Fitting a minibinder to a Rhizoctonia solani protein

A tryptophan sits on a loop of our target, a DRBM domain-containing protein from Rhizoctonia solani. Nearby are strands bearing greasy side chains and a helix carrying a lysine. The binder facing this surface is a helical minibinder of 85 residues.

Target sequence: MSLGSQGISGKWAIWRQSSGQSSTDALANWAARTRAEVAWEATTIRLVDNSVVHTVIPRLTCIKCHPLANTYGETLILSCSDQSQIEVSLEKAVEEWNTSNRNNCKLLGYFPHINGSEVSIMVCYRLEKVLIQDCWGSGGSLREAKATAAMKLLSSGHCMVQL

Starting binder: KLSKKVIKAQVDMFHYYRKNKKFDDKAFEEFVKENPGKYTKEELEKANKAFQNFLSGMEDSRLGKALNNGLVSDESLMDLFSTLS

Modelled complex:
Amino acid sequence: MSLGSQGISGKWAIWRQSSGQSSTDALANWAARTRAEVAWEATTIRLVDNSVVHTVIPRLTCIKCHPLANTYGETLILSCSDQSQIEVSLEKAVEEWNTSNRNNCKLLGYFPHINGSEVSIMVCYRLEKVLIQDCWGSGGSLREAKATAAMKLLSSGHCMVQL
Amino acid sequence: KLSKKVIKAQVDMFHYYRKNKKFDDKAFEEFVKENPGKYTKEELEKANKAFQNFLSGMEDSRLGKALNNGLVSDESLMDLFSTLS
């Protein structure tokens, strides 16, 4: 339960799709870099005219970053007047979060986010085999359906990367 | 997982939506009044939440066009909403 192997990280970002790159290629490149699994739960819908529509729901290794919250659900803020202790306070808060969450996800990193005099704490973690229902896609082919879902995934915050 | 009755309520909500071109809070209230005793309050709340998530994710696509043109049977709507829930 130690944070010693996880040190403060400083570079996590949403994975960017390059200009001219297909969404499915961008997602595949992200998955290769992060060693994430991407699977598709595919279904067809037969229309009354006997044509078909494909739908897919991604099942994904999610990599997410978000600010820590206090016990009331508000973003936990460290005061800048406490700068000499910021690293200690940050590590303590992250250790508490990790203790509460390690059975459900794997901590990948954490870093402070500074906005003026206020410091919030970002945690980055991975969850395996998550069905992402709101990123479903559809199309006249399986390829089209996957491309739509991949585009949603890339903008969703489920595909973070350490730079 | 949503119950079959909640999924059926979503199908009914889709038919209301298709007819009225919207399913906002006011439309939901009218839907409830037009279907007295058909669903419990809990079923209606779960169905509305799931249906709003469906609508926010729906896009101009072959599926969207087929849905709006009545090309998807109630059985297929049940399967779709069950899969997405």
């Amino acid at each position: 339960m130690s944070l010693g192997s996880q040190g403060i990280s400083g570079k996590w970002a949403i994975w960017r799709q390059s200009s001219g790159q297909s969404s499915t290629d961008a997602l595949a490149n992200w998955a290769a870099r992060t060693r994430a699994e991407v699977a598709w739960e595919a279904t067809t819908i037969r229309l009354v005219d006997n044509s078909v529509v494909h739908t897919v729901i991604p099942r994904l290794t999610c990599i997410k970053c978000h600010p820590l919250a206090n016990t009331y659900g508000e973003t936990l803020i460290l005061s800048c007047s406490d700068q000499s202790q910021i690293e200690v306070s940050l590590e303590k808060a992250v250790e508490e979060w990790n203790t509460s969450n390690r059975n459900n996800c794997k901590l990948l990193g954490y870093f402070p986010h500074i906005n003026g005099s206020e410091v919030s704490i970002m945690v980055c973690y991975r969850l395996e085999k998550v069905l992402i229902q709101d990123c479903w896609g559809s199309g006249g082919s399986l390829r089209e359906a996957k491309a739509t879902a991949a585009m949603k995934l890339l903008s969703s915050g489920h595909c973070m990367v350490q730079l | 997982k949503l119950s079959k009755k909640v999924i059926k309520a979503q199908v009914d909500m889709f038919h209301y939506y298709r007819k009225n071109k919207k399913f906002d809070d006011k439309a939901f209230e009218e839907f409830v009044k037009e279907n007295p005793g058909k669903y419990t309050k809990e079923e209606l709340e779960k169905a509305n939440k799931a249906f709003q998530n469906f609508l926010s994710g729906m896009e101009d696509s072959r599926l969207g066009k087929a849905l709006n043109n009545g090309l998807v049977s109630d059985e297929s709507l049940m399967d779709l909403f069950s899969t997405l829930s």

The structures and binding effects here are all inferred by computation, not observed in experiments. At the start, binder Phe54, Leu63 and Leu84 gather around the tryptophan, target Trp136, while binder Leu71 pairs backbones with target Val48. Each trial edits the parent, meaning the best binder so far.

Trial 1. How does predicted affinity change with p.Glu59Asp? Prediction: It rises. In a binder loop, Glu59 only grazes target Lys152, whereas the shorter aspartate forms a salt bridge with it, probably because its charge is better placed. Hydrogen bonds also appear from binder Ser61 to target Ser138 and from the binder's Phe54 backbone to target Trp136. This design becomes the parent.

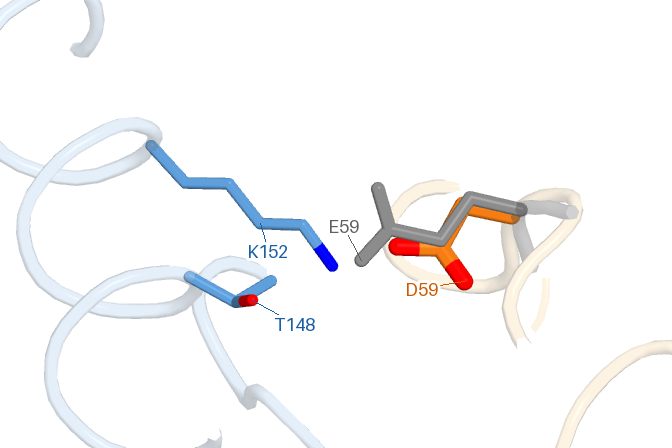
The p.Glu59Asp edit, with the old side chain in gray, the new one in orange, and target Thr148 and Lys152 in blue. Only one of the repeated predictions is pictured each time, with dashes for its possible hydrogen bonds; the text counts only contacts that most of the models share.

Trial 2. Is p.Lys1Glu + p.Asn53His + p.Ala66Ile an upgrade? Prediction: No, a large downgrade. In the parent, binder Asn53 rests against target Gln133 and Asp134, binder Ala66 meets target Leu47, and binder Lys1 has no lasting contact. The variant cannot be placed reliably on the target, so contacts cannot tell us which edit is responsible.

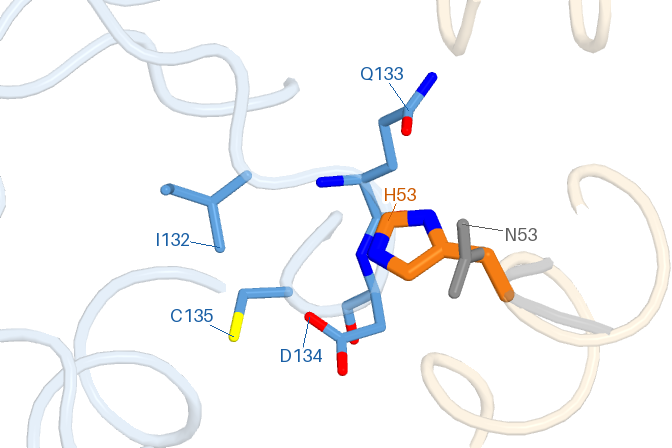
The p.Asn53His edit near target Gln133 and Asp134, with the variant overlaid on the parent's pose.

Trial 3. If p.Ser76His were the only difference from the parent, would binding remain the same? Prediction: No, it would be expected to decrease. Ser76, on binder helix 5, brushes target Ile45 and Arg46. A ring may be too bulky beside that strand, though the variant's position is too uncertain to confirm this.

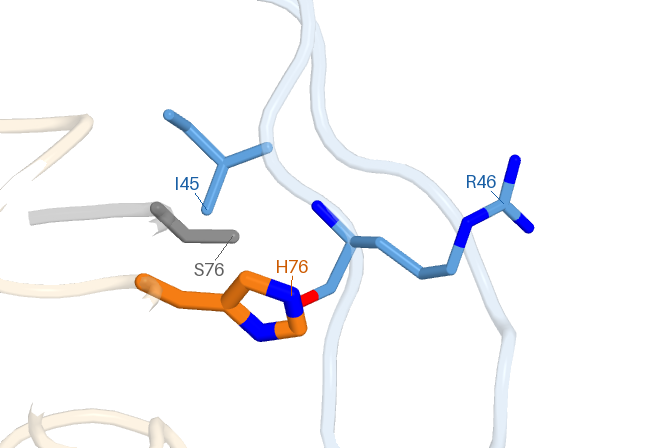
The p.Ser76His edit beside target Ile45 and Arg46.

Trial 4. What does p.Ser76Ala do to predicted affinity? Prediction: It holds about steady. Alanine makes the same glancing contact with target Ile45 and Arg46 as serine, suggesting that the hydroxyl adds little in this parent. The binder keeps Ser76.

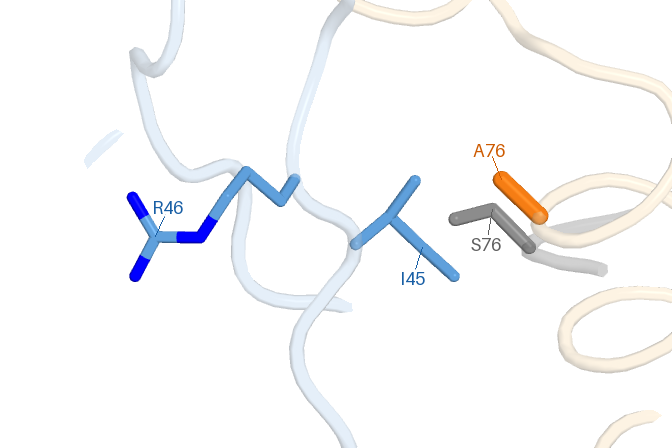
The p.Ser76Ala edit beside target Ile45 and Arg46.

Trial 5. Is p.Asn53Trp an upgrade? Prediction: No, a downgrade. Asn53, on binder helix 3, lies against target Gln133 and Asp134, but tryptophan manages only a light touch on the latter. The large ring probably fits poorly against this polar loop.

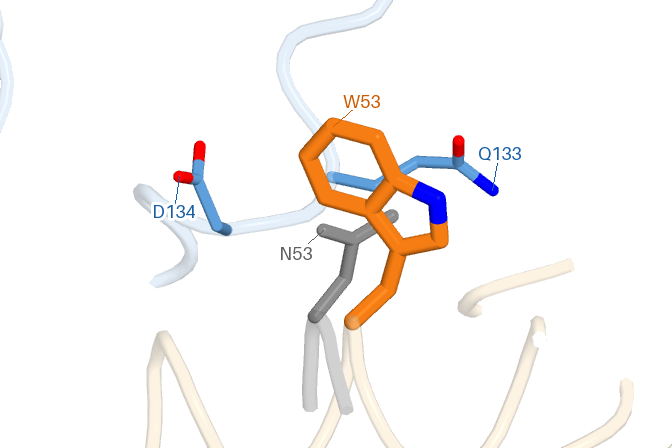
The p.Asn53Trp edit near target Gln133 and Asp134.

Trial 6. If p.Ala50Val + p.Ser73Glu + p.Leu84Met were the only differences from the parent, would binding remain the same? Prediction: No, modelled binding would increase. Two previously idle binder positions find partners: Val50 on helix 3 meets target Gln133, and Glu73 in a loop meets target Val48. On binder helix 5, Met84 keeps leucine's contacts with target Ile57 and Trp136 and its backbone hydrogen bond to target Gln133, and now also nestles against that glutamine. Binder Leu63 shifts from target Val53 toward target Ile45 and Thr55. Extra bulk or reach plausibly fills gaps, but no single edit can take the credit. All three carry forward.

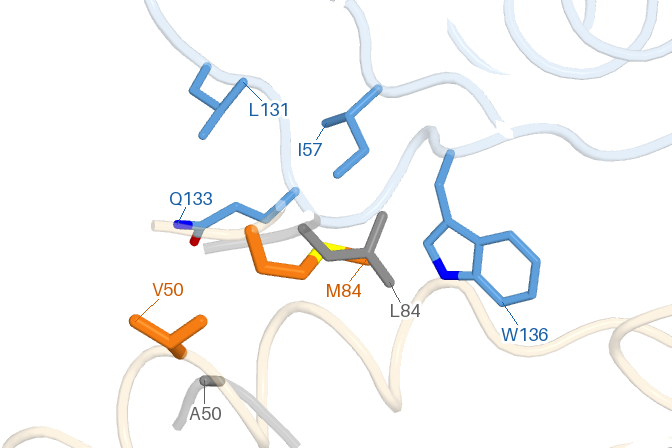
The p.Leu84Met and p.Ala50Val edits with target Ile57, Leu131, Gln133 and Trp136.

Trial 7. How does predicted affinity respond to p.Ser76Lys? Prediction: It falls sharply. In the new parent, binder Ser76 hydrogen-bonds to the backbone of target Arg46. Lysine gives up that bond and leans on target Ile45, which loses its contact with binder Val72. Together with histidine and alanine, this suggests a space suited to small residues.

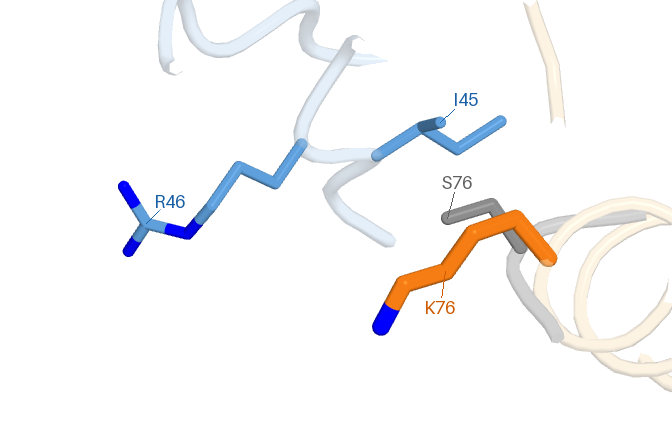
The p.Ser76Lys edit beside target Ile45 and Arg46.

Trial 8. Is p.Asp59Asn an upgrade? Prediction: No, a large downgrade. Asparagine has nearly the shape of aspartate but no charge, and the salt bridge to target Lys152 dwindles to a faint contact. Binder Ser61 also loses its hydrogen bond to target Ser138. The charge appears to help hold this binder loop in place.

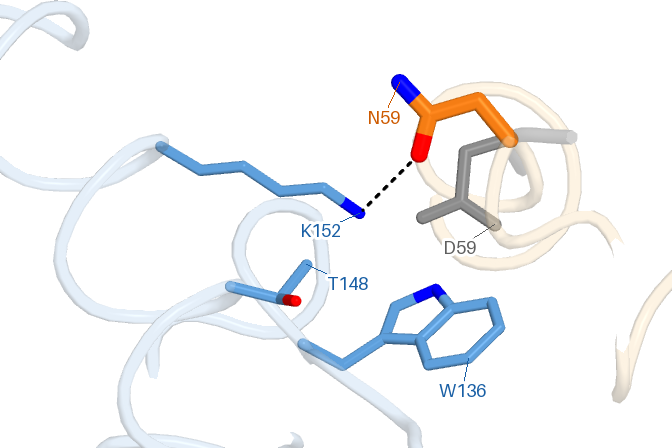
The p.Asp59Asn edit with target Trp136, Thr148 and Lys152.

Trial 9. With p.Asp59Thr as the only difference, would binding match the parent's? Prediction: No, computed binding would decrease greatly. Threonine makes no stable contact with the target, so the salt bridge is gone, and binder Ser61 and Leu63 both let go of target Ser138. This second neutral replacement strengthens the case for a negative charge.

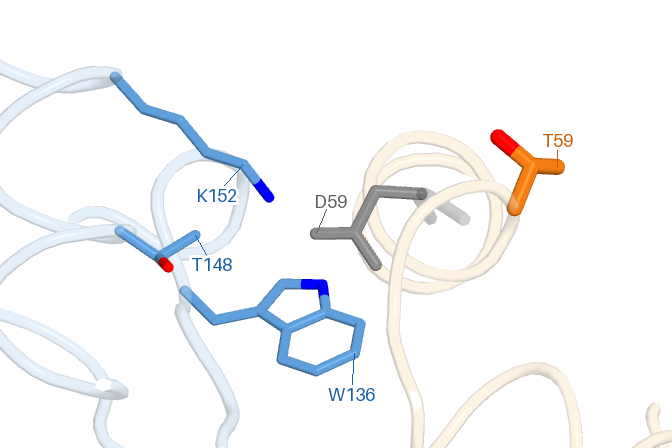
The p.Asp59Thr edit with target Trp136, Thr148 and Lys152.

Trial 10. What happens to predicted affinity with p.Val50Gln + p.Leu67Tyr + p.Ser76Gln? Prediction: It falls. Binder Gln76 keeps the bond to target Arg46 and adds contact with target Ile45. However, binder Gln50 scarcely meets target Gln133, and Tyr67 on binder helix 4 loses leucine's light touch on target Trp136. Farther off, target Lys152 loses its bonds to binder Gly57 and Asp59. These losses may outweigh the local gain.

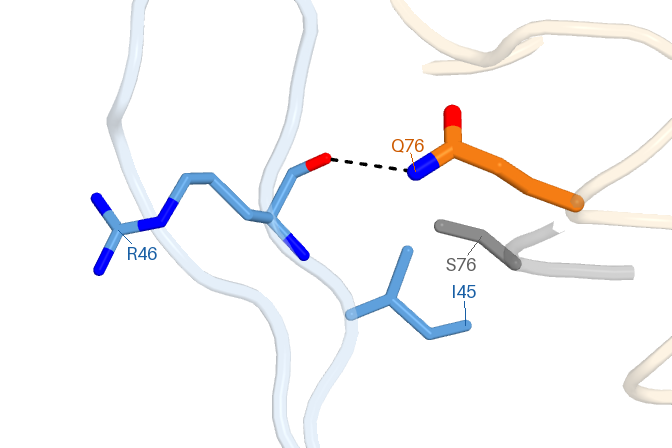
The p.Ser76Gln edit beside target Ile45 and Arg46.

Trial 11. Is p.Val50Thr + p.Leu71Phe + p.Glu73Gln an upgrade? Prediction: No, a downgrade. Binder Phe71 preserves the backbone pairing and packing with target Val48, but binder Thr50 and Gln73 only skim target Gln133 and Val48, respectively. Looser packing could explain the result, although the new ring may also contribute.

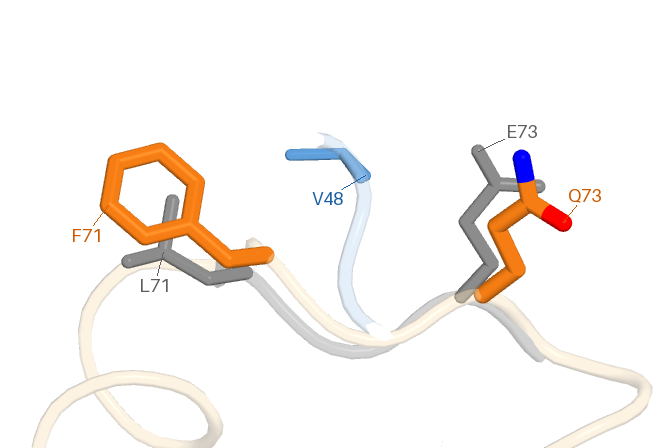
The p.Leu71Phe and p.Glu73Gln edits around target Val48.

Trial 12. If only p.Ser56Glu + p.Leu63Ile + p.Leu71Val separated a design from the parent, would binding stay the same? Prediction: No, it would be expected to drop steeply. Binder Glu56 makes fuller contact with target Asp134, binder Ile63 trades target Thr55 for target Val53, and binder Val71 still holds target Val48. The contacts alone do not explain so large a loss. Repulsion between the two acids is one possibility, as is the strain of a beta-branched isoleucine in binder helix 4.

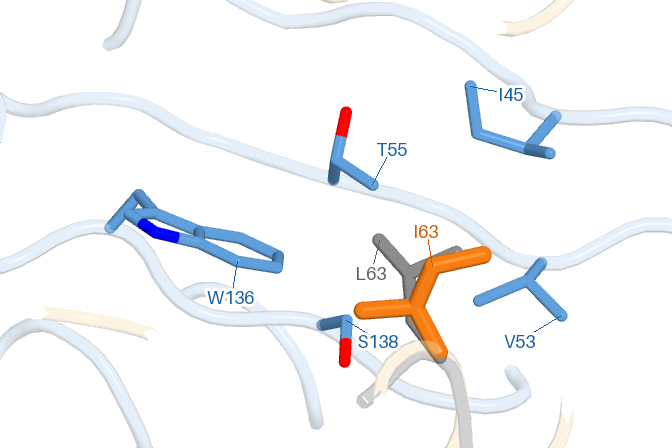
The p.Leu63Ile edit among target Ile45, Val53, Thr55, Trp136 and Ser138.

Trial 13. How does predicted affinity change with p.Val50Gln + p.Asn53Leu + p.Gly57Val? Prediction: It falls sharply. All three edits lie on binder helix 3. Its Gln50 loosens from target Gln133, and its Leu53 cannot supply asparagine's hydrogen bond to that residue. Binder Val57 presses on target Asp134, and its backbone bonds to target Trp136 instead of Lys152. That tryptophan loses its bond to binder Phe54 and its contact with binder Met58. Replacing glycine may unseat the helix, but this edit is not tested alone.

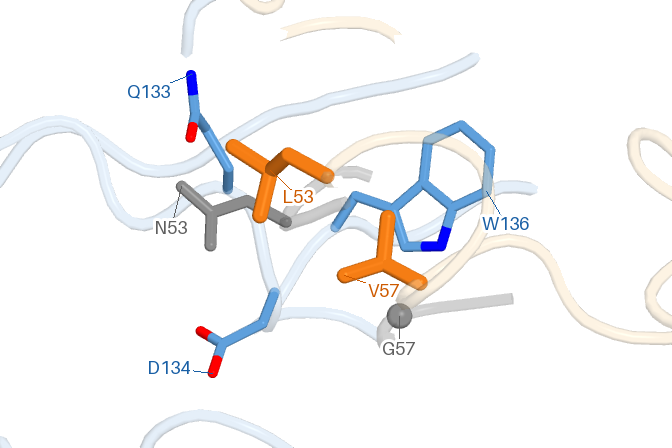
The p.Gly57Val and p.Asn53Leu edits with target Gln133, Asp134 and Trp136.

Trial 14. Is p.Gly57Phe + p.Asp59Gln + p.Glu73Arg an upgrade? Prediction: No, a large downgrade. The edits replace both binder residues that bond to target Lys152 and reverse a charge beside target Val48. No trustworthy bound arrangement emerges, so the cause is uncertain, though earlier trials make the lost aspartate a suspect.

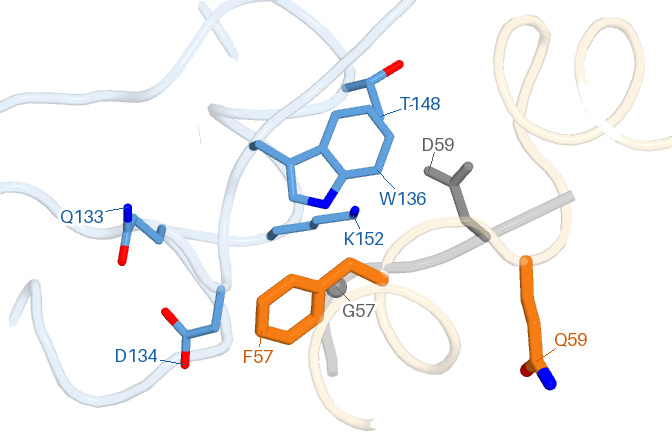
The p.Gly57Phe and p.Asp59Gln edits near target Asp134, Trp136 and Lys152.

Trial 15. If p.Asn53Ala were the only difference from the parent, would binding remain the same? Prediction: No, modelled binding would increase. Alanine gives up a hydrogen bond to target Gln133 and only brushes that residue and target Asp134. Binder Leu63 and Val72 also lose contact with target Ile45, so contacts do not account for the gain. Alanine favors helices and needs little room, which may suit a position where tryptophan fares poorly. The edit joins the parent.

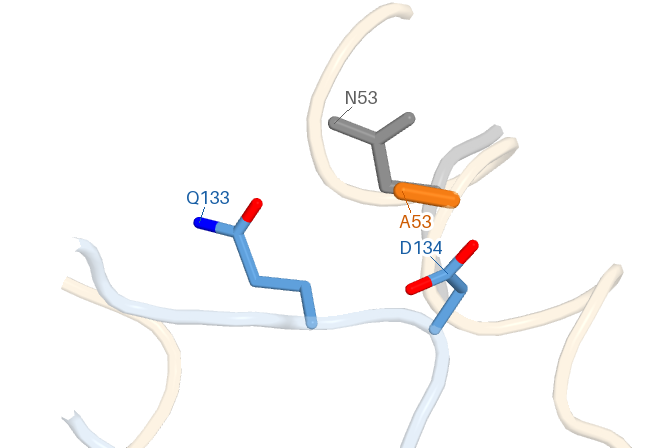
The p.Asn53Ala edit near target Gln133 and Asp134.

Trial 16. What does p.Phe54Leu + p.Leu63Tyr + p.Leu71Ile do to predicted affinity? Prediction: It falls a long way. Binder Leu54 and Ile71 retain their partners, but binder Tyr63 leaves target Trp136 and reaches target Gly139 and Gly140. Binder Val50, Ala66 and Glu73 all lose their packing. Thinner cover over the tryptophan may be part of the cost.

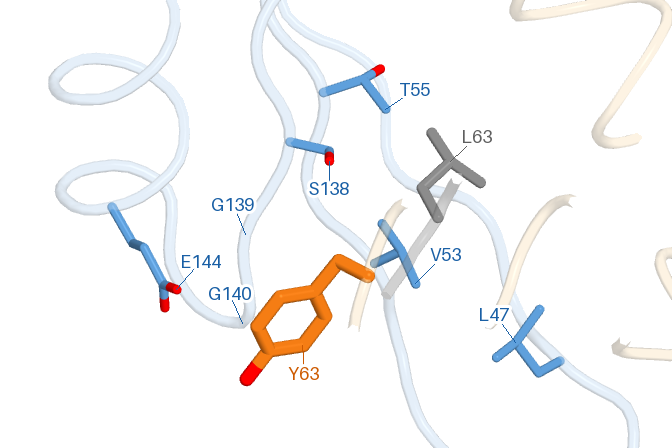
The p.Leu63Tyr edit near target Val53, Ser138, Gly139 and Gly140.

Trial 17. Is p.Arg62Tyr + p.Leu63Phe + p.Leu71Tyr an upgrade? Prediction: No, a downgrade. Where arginine hardly touches the target, binder Tyr62 lies on target Leu47 and Val53 and hydrogen-bonds to target Asp49. Binder Phe63 adds target Ile45, Leu47 and Thr55 to its contacts, and binder Tyr71 holds target Val48. Yet binder Ser76 loses its bond to target Arg46, and binder Leu80 moves from target Ile45 to Thr55. The rings may gain their contacts by displacing helix 5.

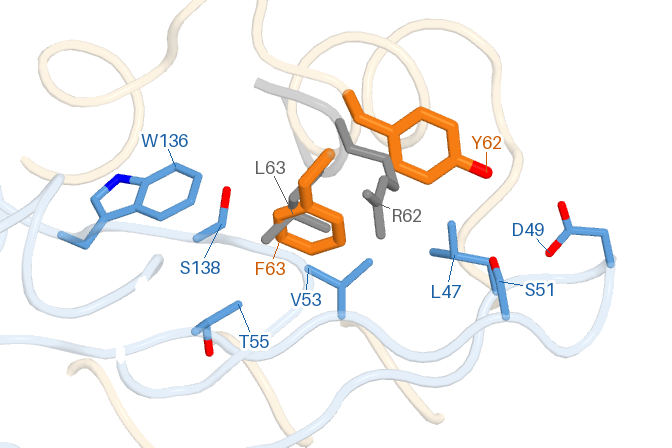
The p.Leu63Phe and p.Arg62Tyr edits with target Leu47, Asp49, Val53, Thr55 and Trp136.

Trial 18. With p.Leu71Tyr as the only difference, would binding match the parent's? Prediction: No, computed binding would decrease greatly. Binder Leu71 packs and pairs backbones with target Val48, while the variant has no dependable placement. Tyrosine may fit this loop poorly. It keeps those contacts in the previous trial, however, so its effect seems to depend on the accompanying edits.

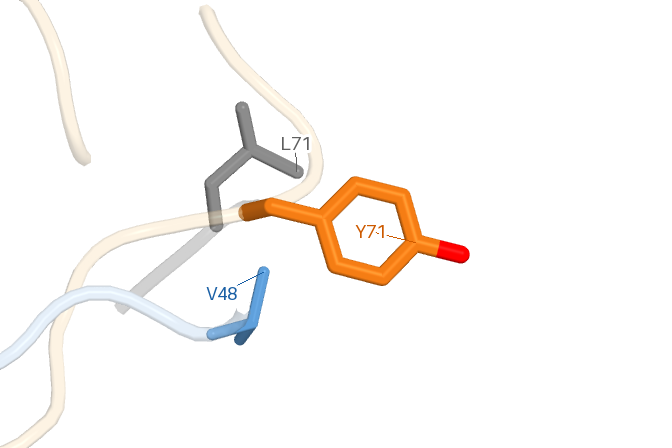
The p.Leu71Tyr edit beside target Val48, with the variant overlaid on the parent's pose.

The best design comes from trial 15 and carries p.Ala50Val + p.Asn53Ala + p.Glu59Asp + p.Ser73Glu + p.Leu84Met. It is predicted to bind far better than the start, and its interface is modelled with confidence.

Final binder: KLSKKVIKAQVDMFHYYRKNKKFDDKAFEEFVKENPGKYTKEELEKANKVFQAFLSGMDDSRLGKALNNGLVEDESLMDLFSTMS

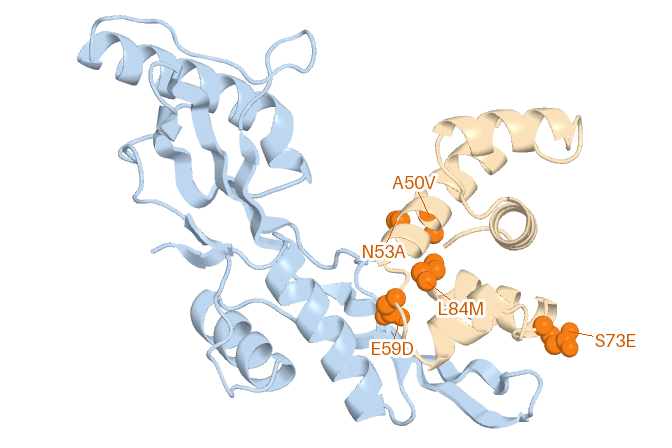
The final complex, with the target in pale blue, the binder in pale orange, and side chains that differ from the start as orange spheres.

What does this target want? The predictions most clearly favor a short acid, binder Asp59, opposite target Lys152, supported by hydrogen bonds from binder Gly57 and Ser61. They favor hydrophobic cover on target Trp136, supplied by binder Phe54, Met58, Leu63 and Met84. Along the target's Ile45 to Val48 stretch, binder Ala66 and Leu80 provide packing, and binder Leu71 adds backbone pairing. Small side chains are preferred at binder positions 53 and 76, while Val50, Glu73 and Met84 are supported only as a group.

The predictions argue against neutralizing binder position 59, adding bulk at 53 or 76, or introducing tyrosine alone at 71. Replacing binder Gly57 or Leu63 also looks unfavorable, though that evidence comes only from combined edits. On this surface, extra contacts do not guarantee better predicted binding.